User: My target is the transcriptional regulator WhiB: MENWRDHAMCRDEDPDLFFPIGNTGPALVQTEQAKAICHRCPVQTRCLEWAMDTGQAIGVWGGTSEAERRSLQRRRARAGRTPG
My starting binder is an antibody Fv: VH: EVQLLESGGGLVQPGGSLRLSCAASGFTFSSYDMSWVRQAPGKGLEWVSSIHSKRGRTYYADSVKGRFTISRDNSKNTLYLQMNSLRAEDTAVYYCARDYYDESYTYSKFAVWGQGTTVTVSS VL: QAVLTQPASLSASPGASASLTCTLRSGLNVDLQIIYWYQQKPGSPPQYLLRYLSDSDKQQGSGVPSRFSGSKDASANAGILLISGLQSEDEADYYCMIKDDLTDVFGGGTKLTVL

Co-folded model of the target and the binder:
């Protein structure tokens, strides 16, 4: 899909919602709100793939928190590369 | 109790048209995305179309694009599927399914289904 | 090439466990996909069972027994539905589903027989 961002549901929202500040209380609630929007998004997987491939360290992308993406990156590294 | 009740199925010749309806009750219809999923006799599930609760964005399987139109009337708690240019391969049970809720951290997809309405396209 | 591949049938004994696979086509990575699972008994509409992305992002459907669980086998590029403590009422067709771009895609389904 050439420009998947045109189909993203998050563009209909306040962009700051997807960049919670901090790791406690209100930031955790904001993270869950952002993830809920991403889970409804028709391009959620494309967004997550892009964030993983480009190393996005901050924010909610493709329905994942910063910590979740770090875990996914560690898993990909341990599994090695698989063609295809 | 949450209920979805489909109607409007029947026997139609190829090239014909039908309009399916899905009456919703027991929940705030306007807050949920809604979808149609079909199942041909003896076959698996095939997603057909979805419509979002906000902004009314619509999405279609390639097999039905340009022939089917999904719509909703929130004042009547009703989902519709207008089916034009029907083909034999459109023969199936058509299910109305409740999709995502726009105000919940608990997100499930196709969590409530109707009993289905049967469309038979045959000469 | 099918987007999702499920074995057509599987048999298991009462009290045992069944492991139902949902393999993604090449080009898709199961680690990044939310896998949804549905059960359908003969003559009835499907019922939502659960979704699984990771152990920190999963959800059991309302009223679905805890003996149903999701997981993934990354080496096989597959989602897994595990049903433990099989009961006769678990005999059904099981479908996996993913969002693929602007579409929702179901697997072909697995008929589980409890013998």
């Amino acid at each position: 899909m050439e420009n998947w961002r045109d189909h993203a549901m998050c563009r209909d929202e306040d962009p700051d919602l997807f960049f919670p500040i901090g790791n406690t209380g209100p930031a955790l609630v904001q993270t869950e709100q952002a993830k809920a929007i991403c889970h409804r998004c028709p391009v959620q997987t494309r967004c997550l793939e892009w964030a993983m491939d480009t190393g996005q360290a901050i924010g909610v992308w493709g329905g994942t928190s910063e910590a979740e993406r770090r875990s996914l990156q560690r898993r990909r590294a341990r599994a090695g590369r698989t063609p295809g | 109790e949450v209920q979805l009740l489909e109607s409007g199925g029947g026997l139609v010749q190829p090239g014909g048209s039908l309009r399916l309806s899905c009456a919703a009750s027991g929940f705030t219809f306007s807050s949920y995305d809604m979808s149609w999923v079909r199942q041909a006799p003896g076959k698996g599930l095939e997603w057909v179309s979805s419509i979002h609760s906000k902004r009314g964005r619509t999405y279609y399987a390639d097999s039905v694009k340009g022939r089917f139109t999904i719509s909703r009337d929130n004042s009547k708690n009703t989902l519709y599927l207008q089916m034009n240019s029907l083909r034999a391969e459109d023969t199936a049970v058509y299910y109305c399914a409740r999709d995502y809720y726009d105000e919940s951290y608990t997100y499930s997809k196709f969590a409530v289904w109707g009993q289905g309405t049967t469309v038979t396209v045959s000469s | 090439q099918a987007v999702l591949t499920q074995p057509a049938s599987l048999s298991a004994s009462p009290g045992a466990s069944a492991s139902l696979t949902c393999t993604l086509r090449s080009g898709l990575n199961v680690d990044l996909q939310i896998i949804y699972w549905y059960q359908q008994k003969p003559g009835s509409p499907p019922q939502y069972l659960l979704r699984y992305l990771s152990d920190s992002d999963k959800q059991q459907g309302s009223g679905v027994p805890s003996r149903f669980s999701g997981s993934k086998d990354a080496s096989a590029n597959a989602g897994i539905l595990l049903i433990s403590g099989l009961q006769s009422e678990d005999e059904a067709d099981y479908y996996c589903m993913i969002k693929d771009d602007l579409t929702d895609v179901f697997g072909g389904g697995t008929k589980l027989t409890v013998l």
Where does it sit?

Advisor: On a largely helical surface. The heavy chain meets target H7, M9 and D12 and the stretch from E32 to P42. The light chain shares target H39 and extends across T45 to M52, out to E68 and R75. Numbering is sequential along each chain. All structures and binding outcomes here are predicted, not measured.

User: Each round is compared with the best design so far, the template. Classify the effect of heavy H52->Y on binding as increased, decreased or unchanged.

Advisor: Increased, by a large predicted margin. In CDR-H2, histidine rests against target M9, while tyrosine reaches both M9 and P42. The larger ring probably covers this nonpolar patch more fully. Nearby, heavy Y59 gains a hydrogen bond to target H7, and heavy R57 loses its salt bridge to target D12. Heavy Y52 enters the template.

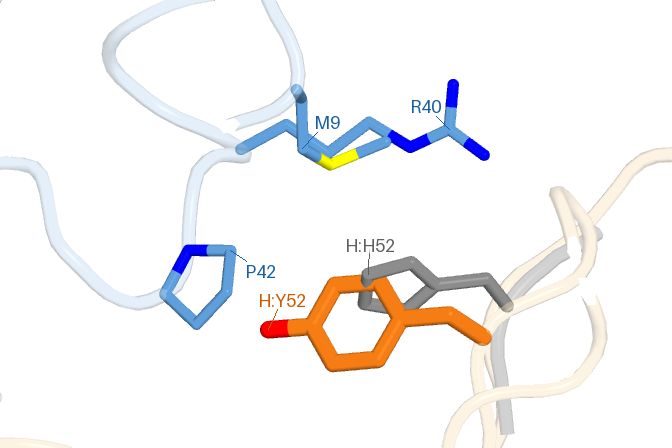
Heavy H52->Y, with the old side chain gray, the new one orange, and target M9, R40 and P42 blue. In every panel, a dashed line is a polar contact in that particular model; a bond that most other predictions lack is treated as absent in the text.

User: I'm deciding whether to order heavy Y107->R. Does it bind better or worse than the template?

Advisor: Far worse; predicted binding drops sharply. This CDR-H3 tyrosine lies against target H39 and R40. Arginine keeps H39 and forms a salt bridge with target E32, but leaves R40 and approaches the positive K35. Heavy Y101 also loses its hold on target R40. Charge repulsion and lost aromatic packing may outweigh the new bridge, so tyrosine stays.

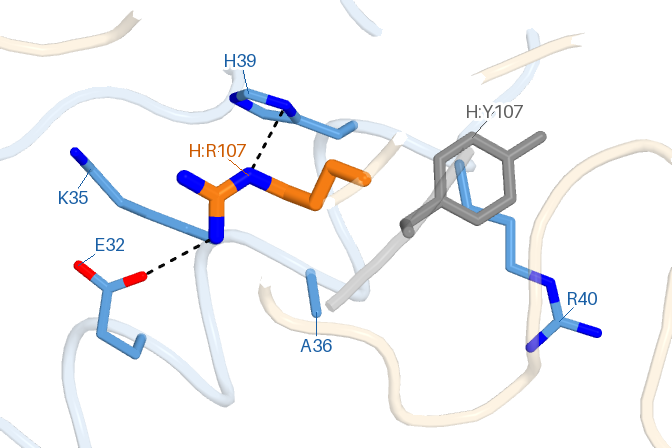
Heavy Y107->R with target E32, K35, A36, H39 and R40.

User: Is light I34->L predicted to bind more strongly?

Advisor: No, it appears comparable. Both isomers sit against target H39 and Q44 from CDR-L1, suggesting that the branch position matters little here. The template keeps isoleucine.

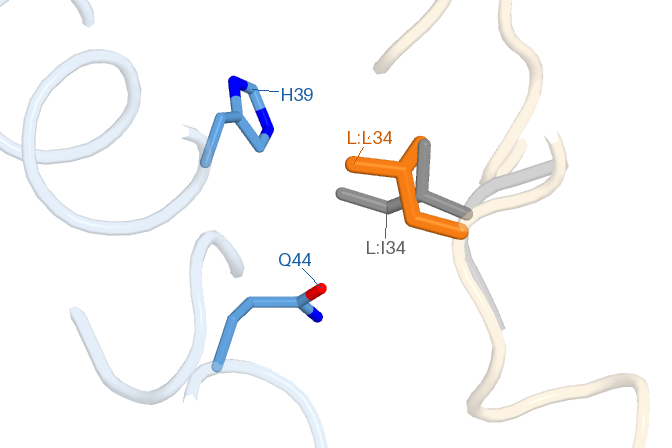
Light I34->L beside target H39 and Q44.

User: How would you classify the effect of light Q33->N?

Advisor: Predicted binding is unchanged. This CDR-L1 glutamine only grazes target T45, as does the shorter asparagine, so there seems little to lose. Glutamine remains.

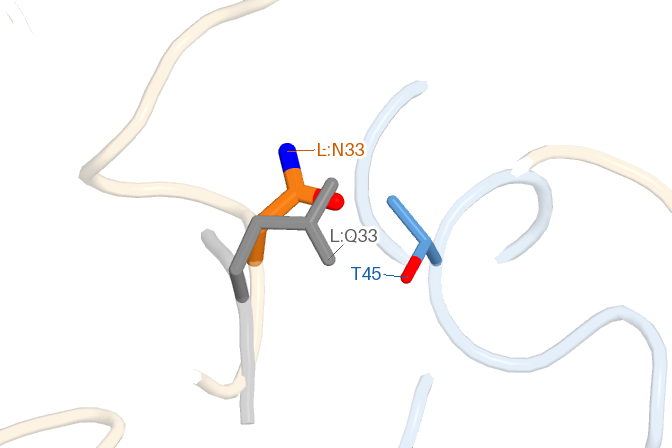
Light Q33->N near target T45.

User: Would light L102->I be a better or worse order than the template?

Advisor: Worse; binding is expected to drop. The CDR-L3 leucine contacts target M1 and H7, whereas isoleucine keeps only H7. Branching closer to the backbone probably spoils the reach to M1. Leucine is retained.

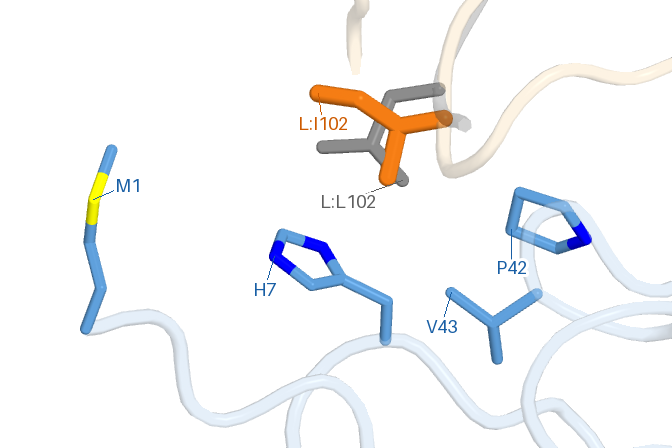
Light L102->I with target M1, H7, P42 and V43.

User: Is stronger binding predicted for light I34->V?

Advisor: No, it looks similar. The smaller valine only brushes target H39 and Q44, while light K99 gains a hydrogen bond to Q44. That may compensate, or close packing here may count for little. The template is unaltered.

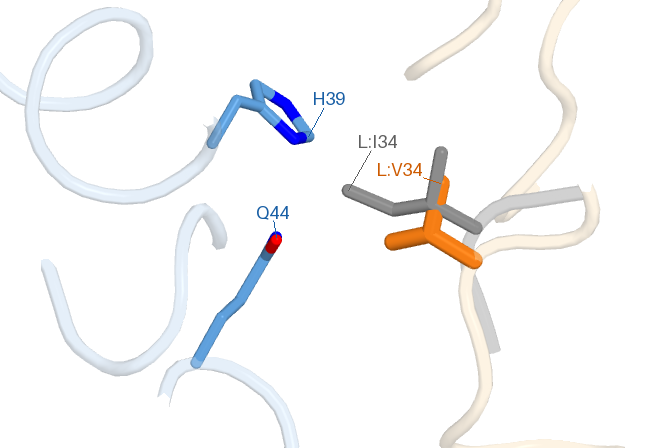
Light I34->V beside target H39 and Q44.

User: Does light S54->G leave binding increased, decreased or unchanged?

Advisor: Unchanged, as modelled. This CDR-L2 serine makes glancing contact with target E68, and glycine has no lasting contact. The hydroxyl seems dispensable, but the substitution is not adopted.

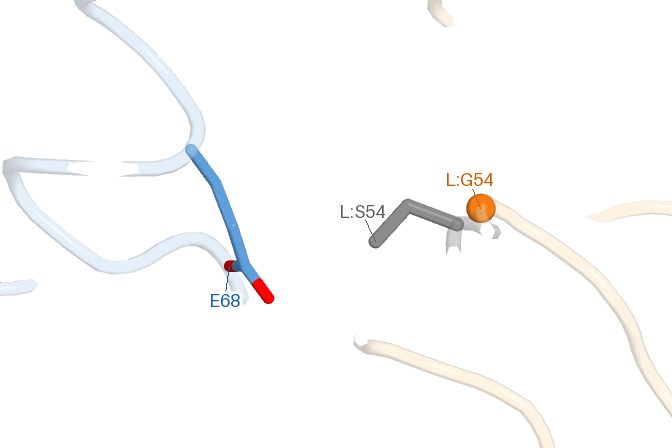
Light S54->G near target E68.

User: I'm considering light L53->F. Better or worse?

Advisor: Better; predicted binding improves. Leucine, in CDR-L2, only skims target G63 and T64, while phenylalanine settles against L48 and T64. The ring plausibly fills space that leucine leaves open, burying more nonpolar surface, although light R51 loses contact with target H39. Light F53 joins heavy Y52 in the template.

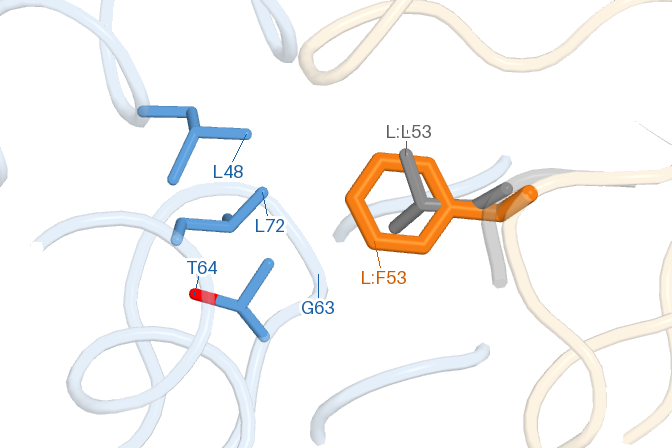
Light L53->F with target L48, G63, T64 and L72.

User: Is heavy K54->Q expected to bind more tightly?

Advisor: No, it appears comparable. The CDR-H2 lysine touches target M9 and pairs with the negative E13. Glutamine keeps M9 and trades that salt bridge for packing and a hydrogen bond with target D12, apparently an even exchange. Lysine stays.

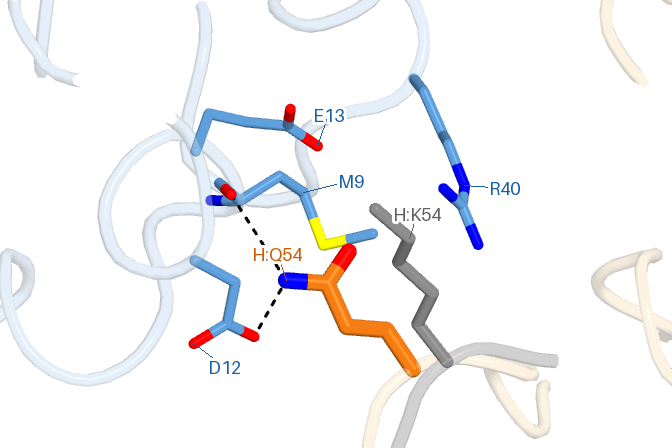
Heavy K54->Q with target M9, D12, E13 and R40.

User: Classify the effect of light L102->S.

Advisor: Decreased, and the predicted loss is large. Serine gives up target M1 and H7, lying instead against P42 with a backbone-to-backbone hydrogen bond. Heavy Y59 also loses target H7. Taken with the milder loss for isoleucine, this suggests that both leucine's nonpolar bulk and its shape matter. The template keeps it.

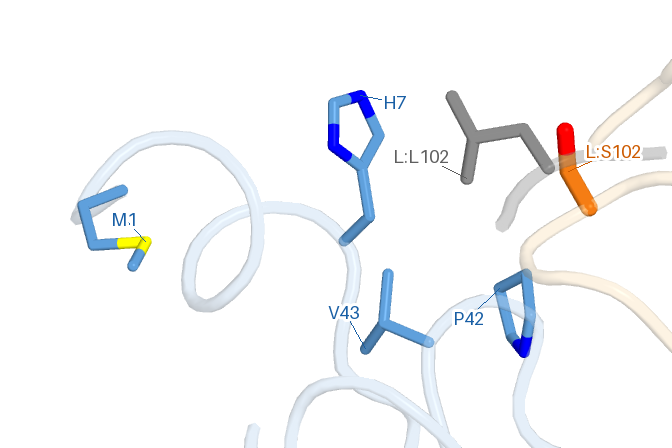
Light L102->S with target M1, H7, P42 and V43.

User: If I order heavy R57->N, should I expect better or worse binding?

Advisor: Neither, the prediction is about the same. This CDR-H2 arginine hydrogen-bonds to the backbone of target D6, while asparagine finds no stable partner. Heavy R55 picks up bonds to the target backbone at D6 and A8, perhaps covering the loss. Arginine remains.

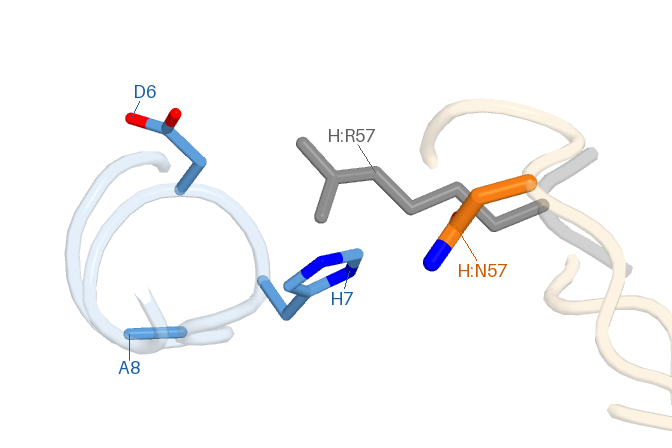
Heavy R57->N near target D6, H7 and A8.

User: With light F53 in place, is light L102->I predicted to bind more strongly?

Advisor: No, it appears to bind more weakly. Isoleucine again holds target H7 but loses M1, and a new backbone hydrogen bond between light K99 and target T45 does not seem to make up for it. Leucine stays.

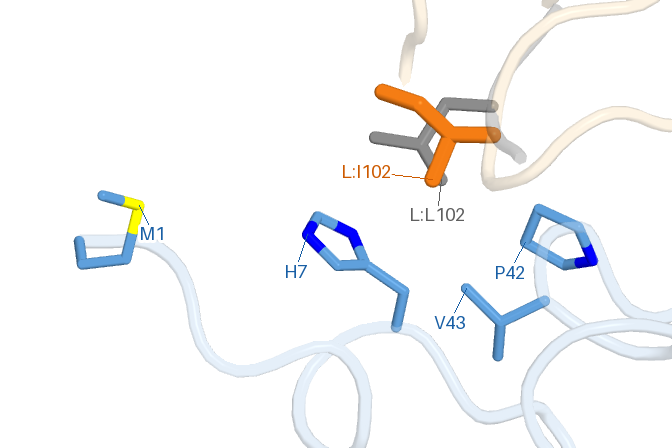
Light L102->I among target M1, H7, P42 and V43.

User: For light D31->E, is binding increased, decreased or unchanged?

Advisor: Unchanged in the prediction. Either acid forms a salt bridge from CDR-L1 to target R75. The longer glutamate also leans against that arginine, with no evident benefit, so aspartate is kept.

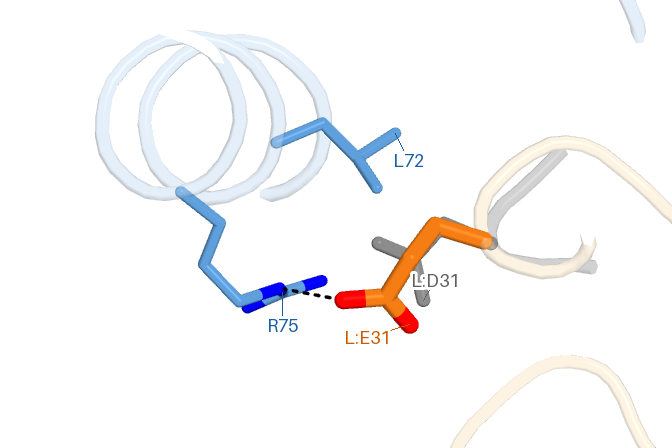
Light D31->E with target L72 and R75.

User: Would light Q33->N be better or worse on the current template?

Advisor: Neither; computed binding is about level. Asparagine now hydrogen-bonds to target T45, which glutamine scarcely reaches. The contacts do not explain why that brings no gain. Glutamine stays.

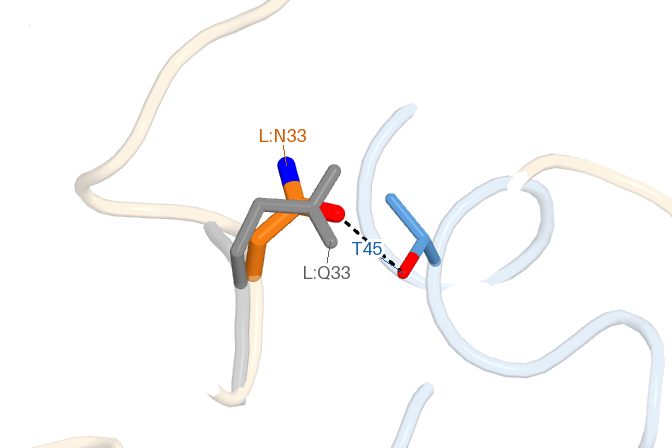
Light Q33->N beside target T45.

User: Is heavy S31->D predicted to strengthen binding?

Advisor: No, it looks comparable. An acid in CDR-H1 could in principle pair with target R40, but aspartate, like serine, stays at its fringe and forms no salt bridge. Serine is retained.

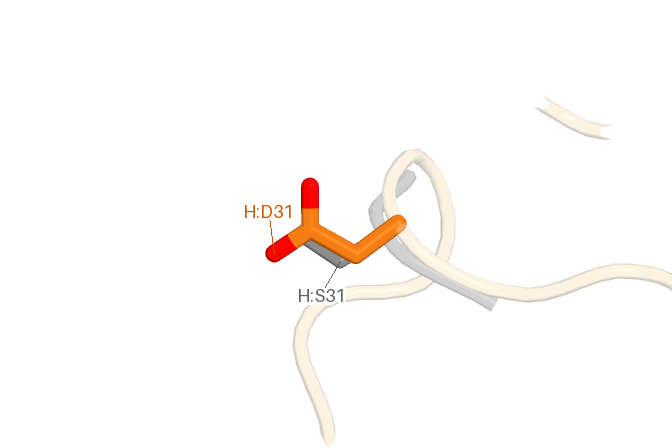
Heavy S31->D, with no target residue close enough to be drawn.

User: How do you classify light L32->Y?

Advisor: Unchanged, by prediction. Both side chains lie in CDR-L1 against target L48, E49, M52 and L72. With tyrosine, neighboring light D31 adds packing against target L72 and R75, but leucine seems to cover this helical patch adequately already and stays in the template.

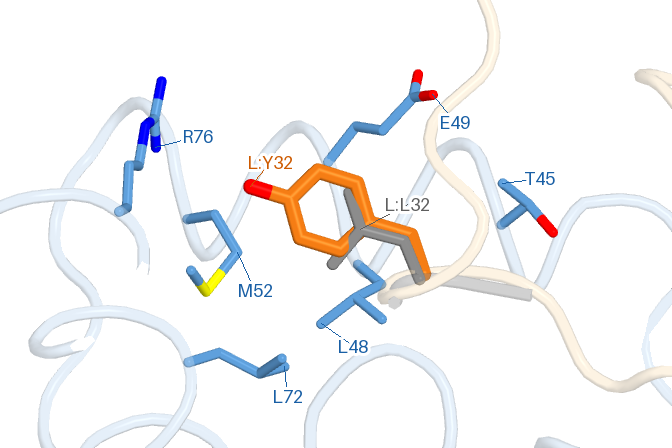
Light L32->Y with target T45, L48, E49, M52, L72 and R76.

User: I'm weighing an order for heavy D33->W. Does it bind better or worse?

Advisor: Worse; modelled binding drops. The CDR-H1 aspartate forms a salt bridge with target R40. Tryptophan presses against M9 and R40 but cannot balance the charge. Heavy S53 also loses its hydrogen bond to target R40, and heavy K54 its bridge to target E13. Added bulk seems a poor trade for these polar links, so aspartate remains.

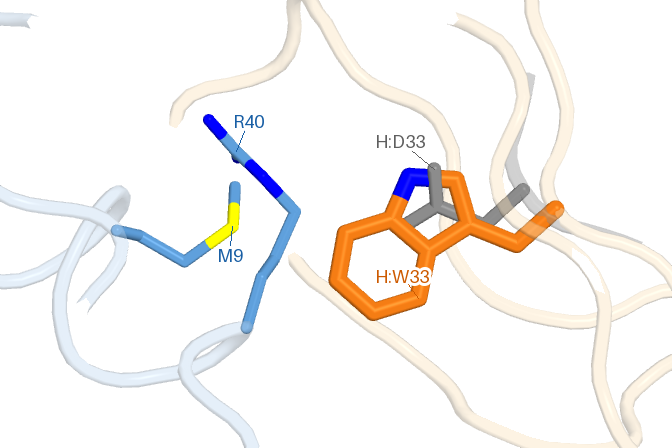
Heavy D33->W with target M9 and R40.

User: Is light T103->S predicted to bind more strongly?

Advisor: No, it appears equivalent. Neither residue at this CDR-L3 position keeps contact with the target, which probably explains why removing a methyl group matters little. Threonine stays.

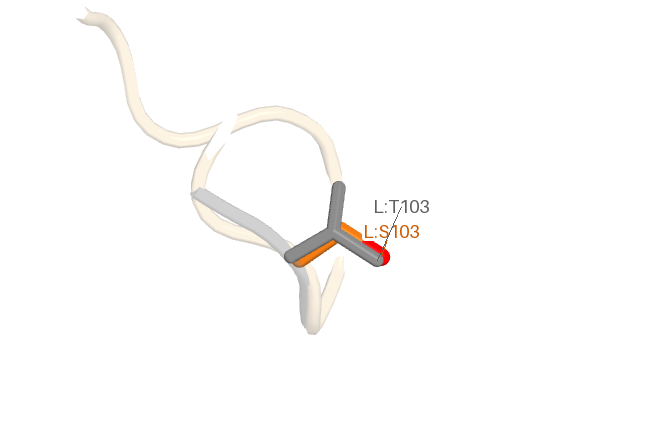
Light T103->S, with no target residue near enough to be shown.

User: Which design comes out best overall?

Advisor: The one carrying heavy H52->Y/light L53->F: VH: EVQLLESGGGLVQPGGSLRLSCAASGFTFSSYDMSWVRQAPGKGLEWVSSIYSKRGRTYYADSVKGRFTISRDNSKNTLYLQMNSLRAEDTAVYYCARDYYDESYTYSKFAVWGQGTTVTVSS VL: QAVLTQPASLSASPGASASLTCTLRSGLNVDLQIIYWYQQKPGSPPQYLLRYFSDSDKQQGSGVPSRFSGSKDASANAGILLISGLQSEDEADYYCMIKDDLTDVFGGGTKLTVL
It is predicted to bind far better than the starting Fv, with moderate confidence in the modelled interface.

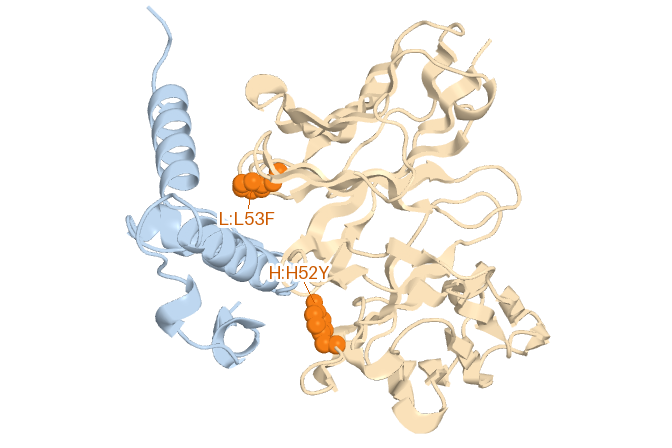
The whole final complex, with the target pale blue, the binder pale orange, and heavy Y52 and light F53 as orange spheres.

User: What does this target want from a binder?

Advisor: The predictions favor large aromatic rings on two patches: tyrosine at heavy 52 over target M9 and P42, and phenylalanine at light 53 against target L48 and T64. Around target H39 and R40, they favor keeping the ring of heavy Y107 and the negative charge of heavy D33. At light 102 they prefer leucine, which spans target M1 and H7.

They disfavor arginine at heavy 107 near target K35, tryptophan in place of the acid at heavy 33, and either a beta-branched or a small polar residue at light 102.

There is more latitude elsewhere. Light 32 accepts leucine or tyrosine, light 34 any of the aliphatic residues tried, and light 31 either acid opposite target R75. The substitutions tried at heavy 31, 54 and 57 and light 33, 54 and 103 leave predicted binding about the same, even where they add a hydrogen bond.